Side-chain chemistry at a nanobody interface with a PqqD family protein

A site made largely of β-strands asks a binder to cover hydrophobic side chains while accommodating the backbone groups and charges among them. The site on this target, a PqqD family protein from Actinomycetes, mixes aliphatic and aromatic residues with several acidic ones.

Target sequence: MSLLQLGNDAILDTTDGVGIILDTREGVYFQLNPTATLMVQTAMTCETEAEALRQLEQRIDASPEQLRAGLTKLIGQLTEHRLLARTDAAR

Starting nanobody (VHH) sequence: EVQLVESGGGLVQPGRSLTLSCAASGFTVSELFMGWYRQAPGKQRELVAAIVDTRIFYADSVKGRFTISRDNAKNSIYLQMNSLRPEDTALYYCAASEEGSKDHYWGQGTQVTVSS

Predicted complex (target, then binder):
């Protein structure tokens, strides 16, 4: 199970390195800047925050603290807009 | 002030094609999410196809059969529906929304009926 899972009706398109997340049921979309796009992609392939941060450090010139804060903020925003899969632990 | 007007629905036999049109006024179609939704009797409305910026999305059930397109000069979007099946029978709606908004502008809908 990955650190970040999109809801059943959400689609991520990362063409040209700029992410768009579309909630197909609600018809709501969000454009992600390049850093946020990379964070989403990384979190979707990693099982833990530690794994995700490790990979992000290789690709983004930022301190571990900055990366953790950014990742936490991104996940919070996606949760607020109901773009993530629901889990018992998360909700 | 925003208006979406669908057209092109009708009764057709399975395997045939239809083209739906949606003419927009009060906004520029290239600036917003534009999509086609459908609702069959007793079912929830579902997204069929969408275009936002340069990105195009399709429901799995219509991939390879339906094509969405945008004509900025006519401020319109289209849905080319090929190889129609009875399960495509529904009221088809054109919709538009702004980034991050759950509120959509909706057309009145155009009926597509696929029957022998």
């Amino acid at each position: 199970m990955s650190l970040l899972q999109l809801g059943n009706d959400a689609i991520l398109d990362t063409t040209d390195g700029v992410g768009i997340i579309l909630d197909t049921r609600e018809g709501v979309y969000f454009q992600l800047n390049p850093t946020a796009t990379l964070m989403v992609q990384t979190a979707m392939t990693c099982e833990t925050e530690a794994e995700a941060l490790r990979q992000l450090e290789q690709r983004i010139d930022a301190s571990p603290e900055q990366l953790r804060a950014g990742l936490t903020k991104l996940i919070g925003q996606l949760t607020e807009h109901r773009l993530l899969a629901r889990t018992d632990a998360a909700r | 002030e925003v208006q979406l007007v669908e057209s092109g629905g009708g009764l057709v036999q399975p395997g045939r094609s239809l083209t739906l049109s949606c003419a927009a006024s009060g906004f520029t179609v290239s600036e917003l999410f534009m999509g086609w939704y459908r609702q069959a009797p007793g079912k929830q409305r579902e997204l069929v196809a969408a275009i936002v910026d340069t990105r195009i999305f399709y429901a799995d059930s219509v991939k390879g059969r339906f094509t969405i397109s945008r004509d900025n000069a006519k401020n319109s979007i289209y849905l080319q529906m090929n190889s129609l099946r009875p399960e495509d029978t529904a009221l088809y709606y054109c919709a538009a929304s702004e980034e991050g908004s759950k509120d959509h502008y909706w057309g009145q809908g155009t009926q597509v009926t696929v029957s022998s």

Residues are numbered sequentially along each chain, not by an antibody scheme. All structures and effects on binding come from a structure prediction model, so they are presumably sensible estimates, but none is measured.

The starting binder places F33 of CDR1 against target L22 and Y29, CDR2 over the stretch from target I11 to L22, and CDR3 along target E26 to Q31. Each trial edits the best binder so far, the incumbent, and is compared with it.

Trial 1 combines D53R, T54S and R55L in CDR2 with E99D in CDR3, and the calculation favors it. Position 55 trades a salt bridge to target D13 and several hydrogen bonds for packing against I11, D13 and L22. Two previously unengaged positions join in, R53 reaching target V18 and I20 and S54 hydrogen bonding to target D13, while the shorter D99 loses most of its contact. Broader CDR2 coverage may explain the gain, though no edit is isolated. All four carry forward.

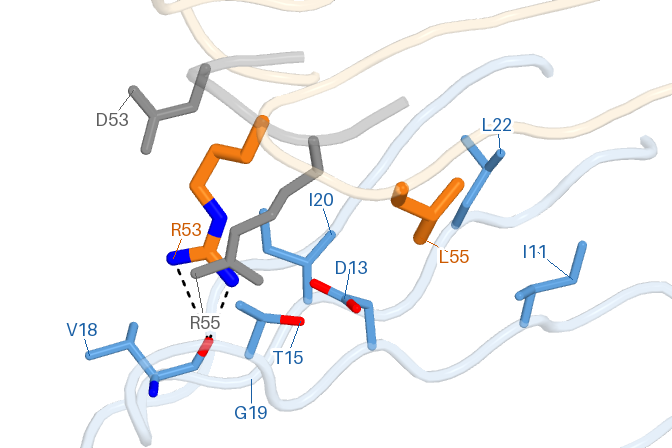
R55L and D53R near target I11, D13, V18, I20 and L22, with old side chains gray, new ones orange and target residues blue. These views use one predicted model apiece and draw its polar contacts as dashes; the text follows the consensus of the predictions, so the two can differ.

Trial 2 makes K102N and H104S in CDR3 and ranks lower. In the incumbent, K102 lies against target V28 and forms a salt bridge with E26, while binder H104 hydrogen bonds to the target G27 backbone. The variant cannot be placed reliably, so loss of these interactions is only a possible cause.

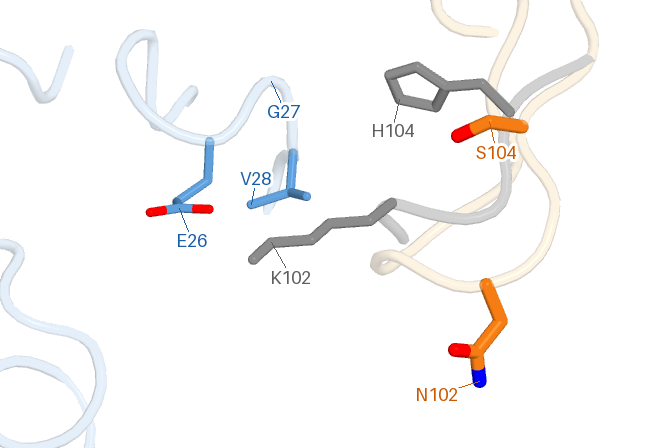
K102N and H104S, laid onto the incumbent's pose, beside target E26, G27 and V28.

Trial 3 makes K102Y alone, and the predicted effect is large and positive. Tyrosine gives up the salt bridge, keeps the packing against target E26 and V28, and adds a hydrogen bond to H81 in a target helix. Elsewhere, binder D99 gains a backbone hydrogen bond to target Y29, and R53 loses its bond to target V18. A ring with a polar tip appears to suit this spot better than a flexible cation. The variant becomes the incumbent.

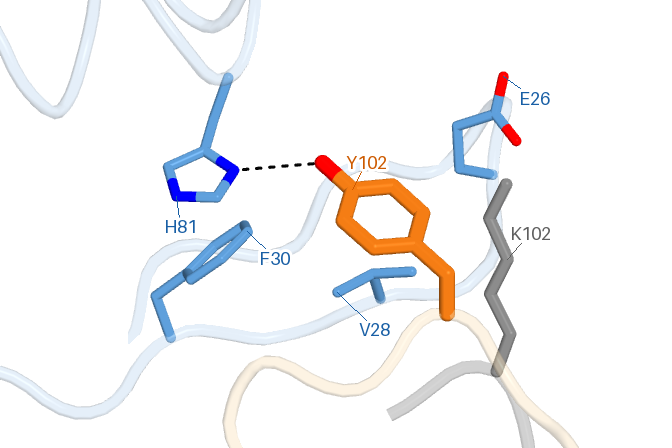
K102Y with target E26, V28, F30 and H81.

Trial 4 pairs V52I with R53M and is disfavored. Isoleucine adds contact with target I20, and methionine adds target D16 to the packing that arginine made. Binder S54 switches its hydrogen bond from target D13 to D16. The added contacts do not explain the decline, although removing a positive charge near an acidic loop may contribute.

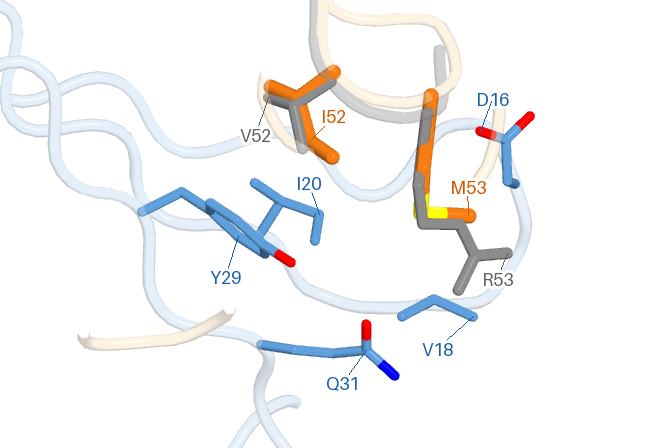
R53M and V52I with target D16, V18, I20 and Y29.

Trial 5 pairs V52I with F33L and ranks higher. Leucine keeps the phenylalanine's contacts with target L22, G27 and Y29 and adds V28, while binder I52 spans target I20 and Y29. The two branched side chains plausibly fit this hydrophobic patch more closely, but the trial does not separate their contributions. Both enter the incumbent.

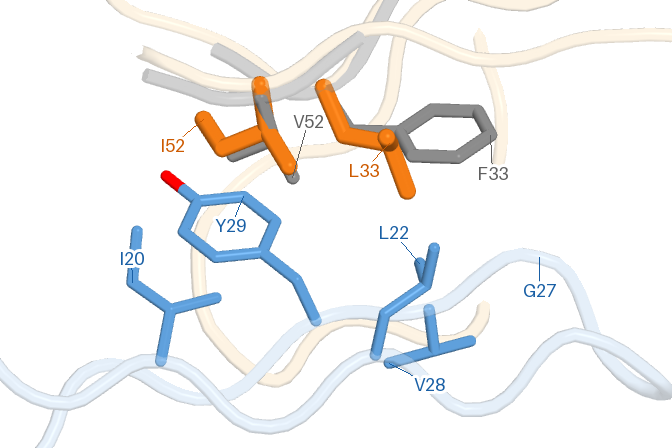
F33L and V52I with target I20, L22, G27, V28 and Y29.

Trial 6 introduces F57S and Y102F, and the calculation strongly disfavors it. Serine only grazes target L22 and T24, which the CDR2 ring had covered. Phenylalanine at 102 still rests against target E26, V28 and F30 but lacks the hydroxyl to bond with H81. Binder H104 also loses a hydrogen bond to the target E26 backbone. Either edit, or both, could account for the drop.

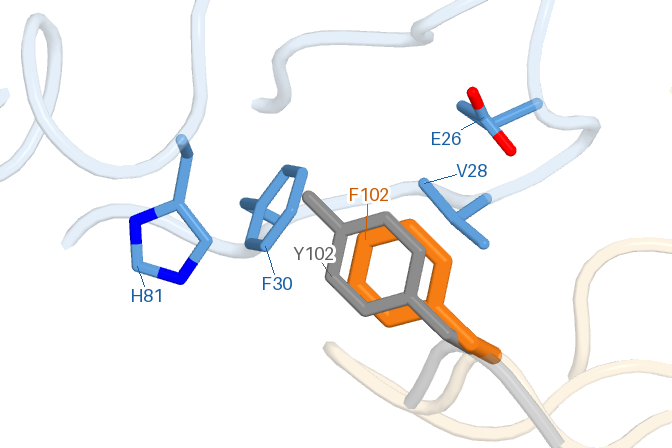
Y102F with target E26, V28, F30 and H81.

Trial 7 reverses a CDR3 charge with E98R, and the predicted effect is neutral. Both side chains make only glancing contact with target Y29, which suggests that the interface is largely indifferent to charge here. The incumbent stands.

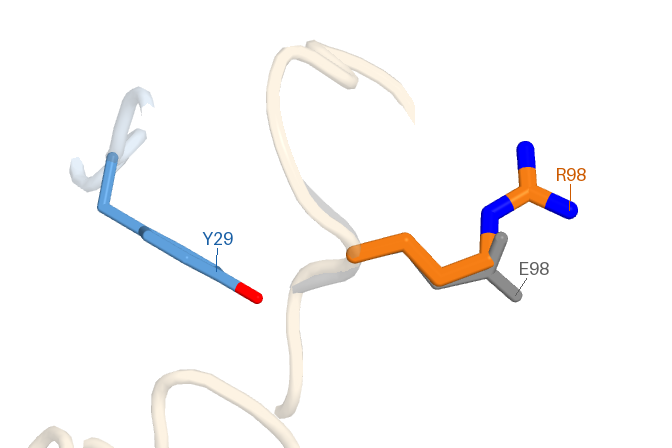
E98R beside target Y29.

Trial 8 combines L33F, I52Y, L55R and S97T and ranks far lower. R55 restores the salt bridge to target D13 but leaves L22. Binder F33 loses target G27 and V28, Y52 loses target Y29, and T97 lacks the serine's hydrogen bond to the target G27 backbone. The recovered ion pair apparently cannot offset these losses, though the cost cannot be assigned to one edit.

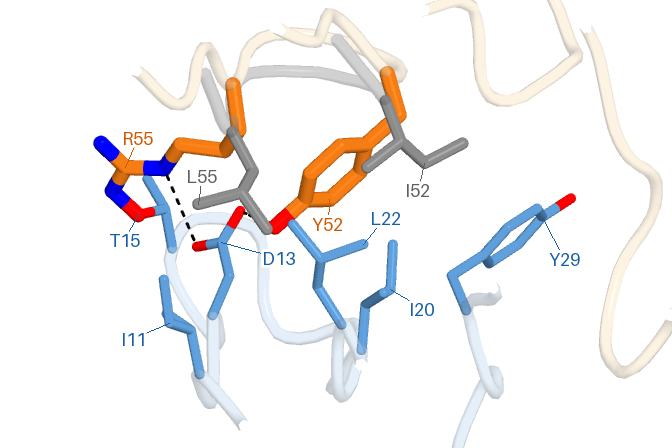
L55R and I52Y with target D13, T15, I20, L22 and Y29.

Trial 9 makes I52V, R53D, S54T and D99I, with a negative predicted effect. Valine no longer reaches target I20, and T54 bonds to target D13 in place of D16. Position 53 loses the hydrogen bond that arginine now makes to target Q31 and brings a like charge close to D16. Binder I99 still packs against target Y29 and Q31 but hydrogen bonds to neither. Repulsion and lost polar contacts are both plausible causes.

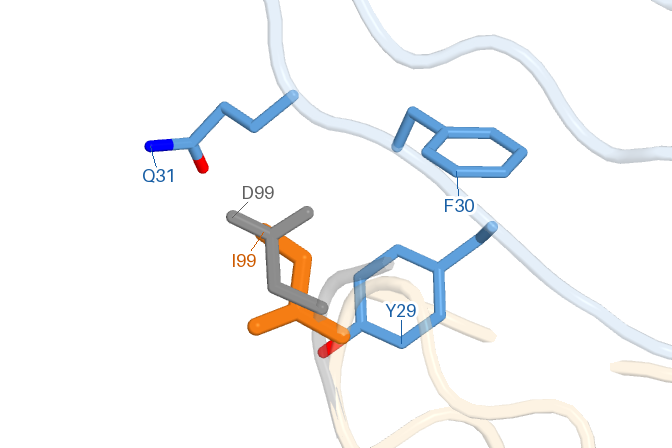
D99I with target Y29, F30 and Q31.

Trial 10 adds a hydroxyl through F57Y and ranks about level with the incumbent. The ring still covers target L22 and T24 and now also touches I11. The shared ring seems to supply what is useful here, and F57 stays.

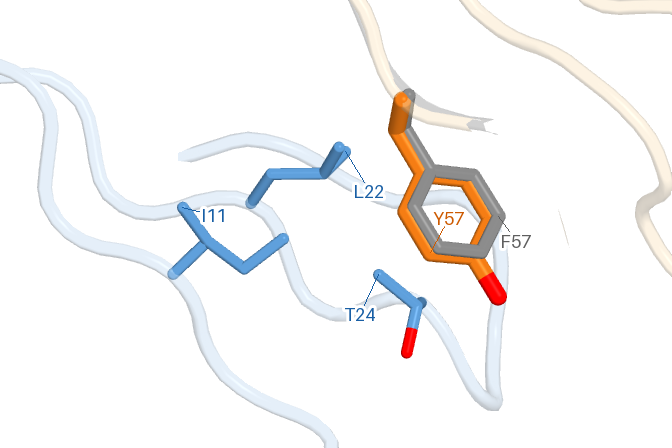
F57Y with target I11, L22 and T24.

Trial 11, S97V in CDR3, is neither favored nor disfavored. A hydrogen bond to the target G27 backbone gives way to packing against V28, and binder L33 loses contact with target G27. These changes may roughly cancel, and serine is retained.

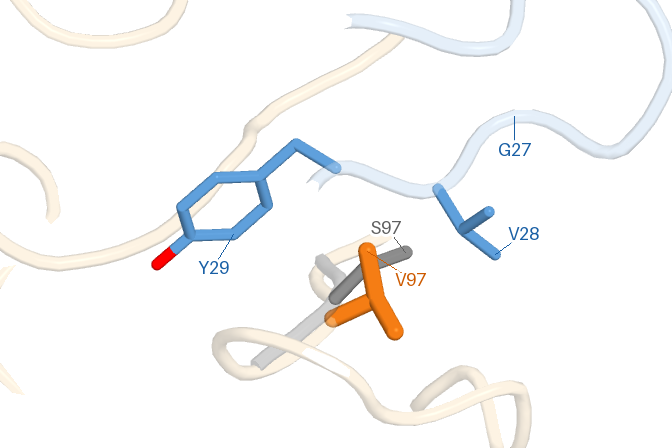
S97V with target G27, V28 and Y29.

Trial 12 shortens a CDR1 side chain with L33A, which the calculation disfavors. Alanine keeps target Y29 but cannot reach L22, G27 or V28. Binder I52 and L55 pick up nearby contacts, apparently without making up for the missing leucine.

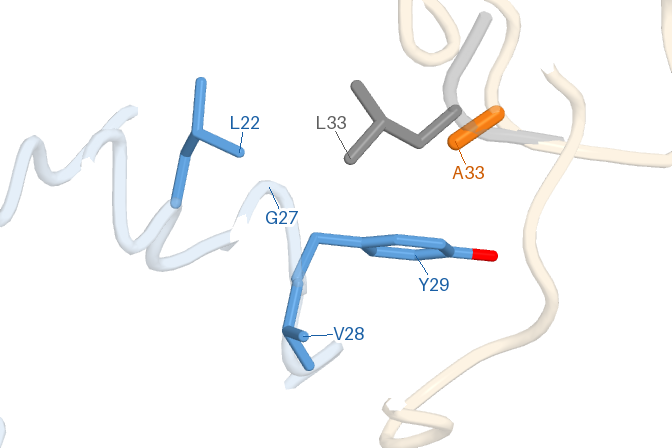
L33A with target L22, G27, V28 and Y29.

Trial 13 makes the single reversion L33F and ranks lower. The ring misses target V28, and binder H104 loses its hydrogen bond to the target E26 backbone. This isolates a benefit of leucine when I52 is present. Since both a smaller and a larger residue fall behind, fit seems to matter more than bulk.

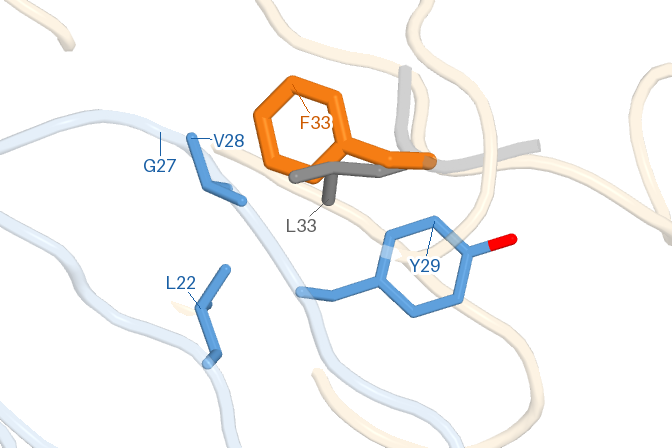
L33F with target L22, G27, V28 and Y29.

Trial 14 makes S54N, and the ranking is essentially unchanged. Asparagine preserves the hydrogen bond to target D16 and adds contact with T15. Either small polar residue seems able to serve this loop, and the incumbent keeps serine.

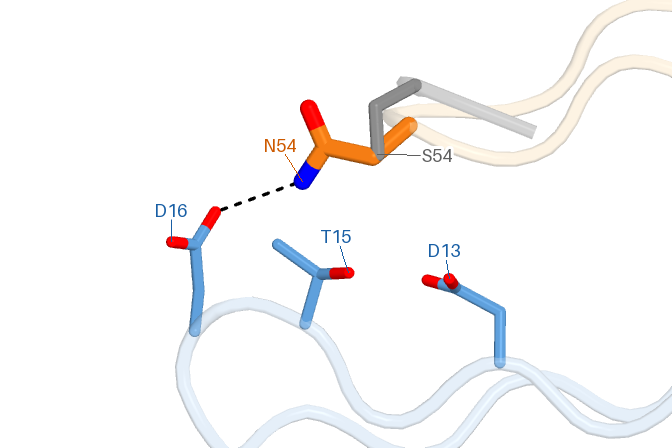
S54N with target D13, T15 and D16.

Trial 15 enlarges a ring with Y102W, and the predicted effect is large and negative. Tryptophan retains packing against target E26, V28 and F30 and touches H81, but no longer hydrogen bonds to it. Lysine and phenylalanine also lack that bond, which points to the tyrosine hydroxyl as important, although the size of the indole may carry its own cost.

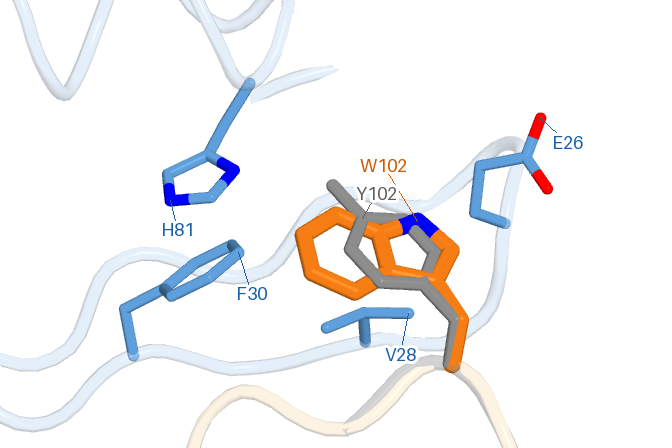
Y102W with target E26, V28, F30 and H81.

Trial 16 adds a charge to CDR3 with S101D and has no appreciable predicted effect. Either residue merely brushes target V28, so the carboxylate probably has little to interact with. The edit is not kept.

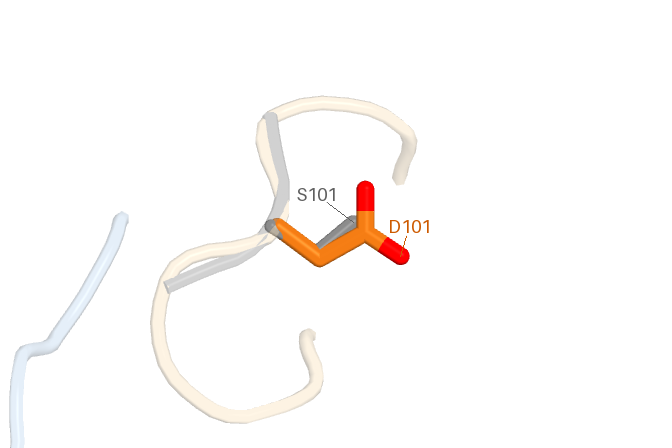
S101D, with no target residue near enough to draw.

Trial 17 introduces E98W and G100W and is disfavored. Position 98 remains at the margin of target Y29. Binder W100 keeps the backbone-to-backbone hydrogen bond with target Y29, adds packing against F30 and H81, and bonds to the Q31 backbone. These gains do not explain the result. The loop may depend on the conformational freedom of glycine, but the paired edits leave that uncertain.

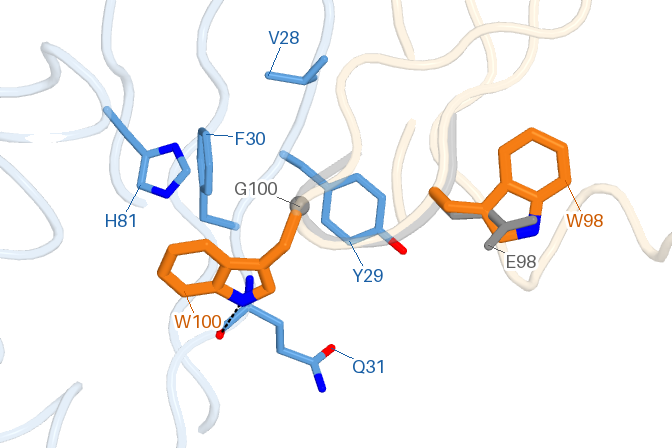
G100W and E98W with target V28, Y29, F30, Q31 and H81.

The best design overall is the one from trial 5, carrying F33L, V52I, D53R, T54S, R55L, E99D and K102Y. It ranks far higher than the start, and its interface is predicted with confidence.

Final sequence: EVQLVESGGGLVQPGRSLTLSCAASGFTVSELLMGWYRQAPGKQRELVAAIIRSLIFYADSVKGRFTISRDNAKNSIYLQMNSLRPEDTALYYCAASEDGSYDHYWGQGTQVTVSS

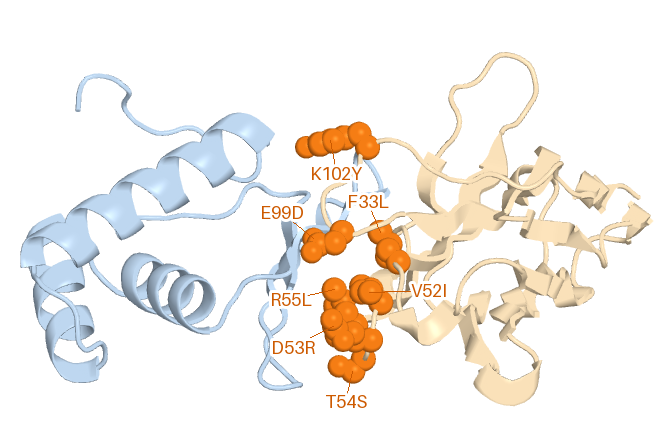
The final complex, with the target pale blue, the binder pale orange and side chains that differ from the start as orange spheres.

The predictions favor a binder that covers target I20, L22, V28 and Y29 with well-fitted hydrophobic side chains and hydrogen bonds to the groups around them. The clearest preferences are tyrosine at binder position 102, lying against target E26, V28 and F30 while bonding to H81, and leucine at binder position 33. In CDR2, phenylalanine and tyrosine serve about equally at 57, as do serine and asparagine at 54. Aliphatic I52 and L55 and cationic R53 complete that surface, although their support comes only from combined edits. In CDR3, S97, D99, G100 and H104 hydrogen bond along the target from E26 to Q31, with valine tolerated at 97, and peripheral positions 98 and 101 accept a change of charge.

The calculation disfavors lysine or tryptophan at 102 and alanine or phenylalanine at 33. With less certainty about the individual causes, it also disfavors combinations that remove the ring at 57, replace R53, shorten 102 and 104 together, or put large aromatics at 52 or 100. An extra contact or a salt bridge does not by itself improve predicted binding at this site.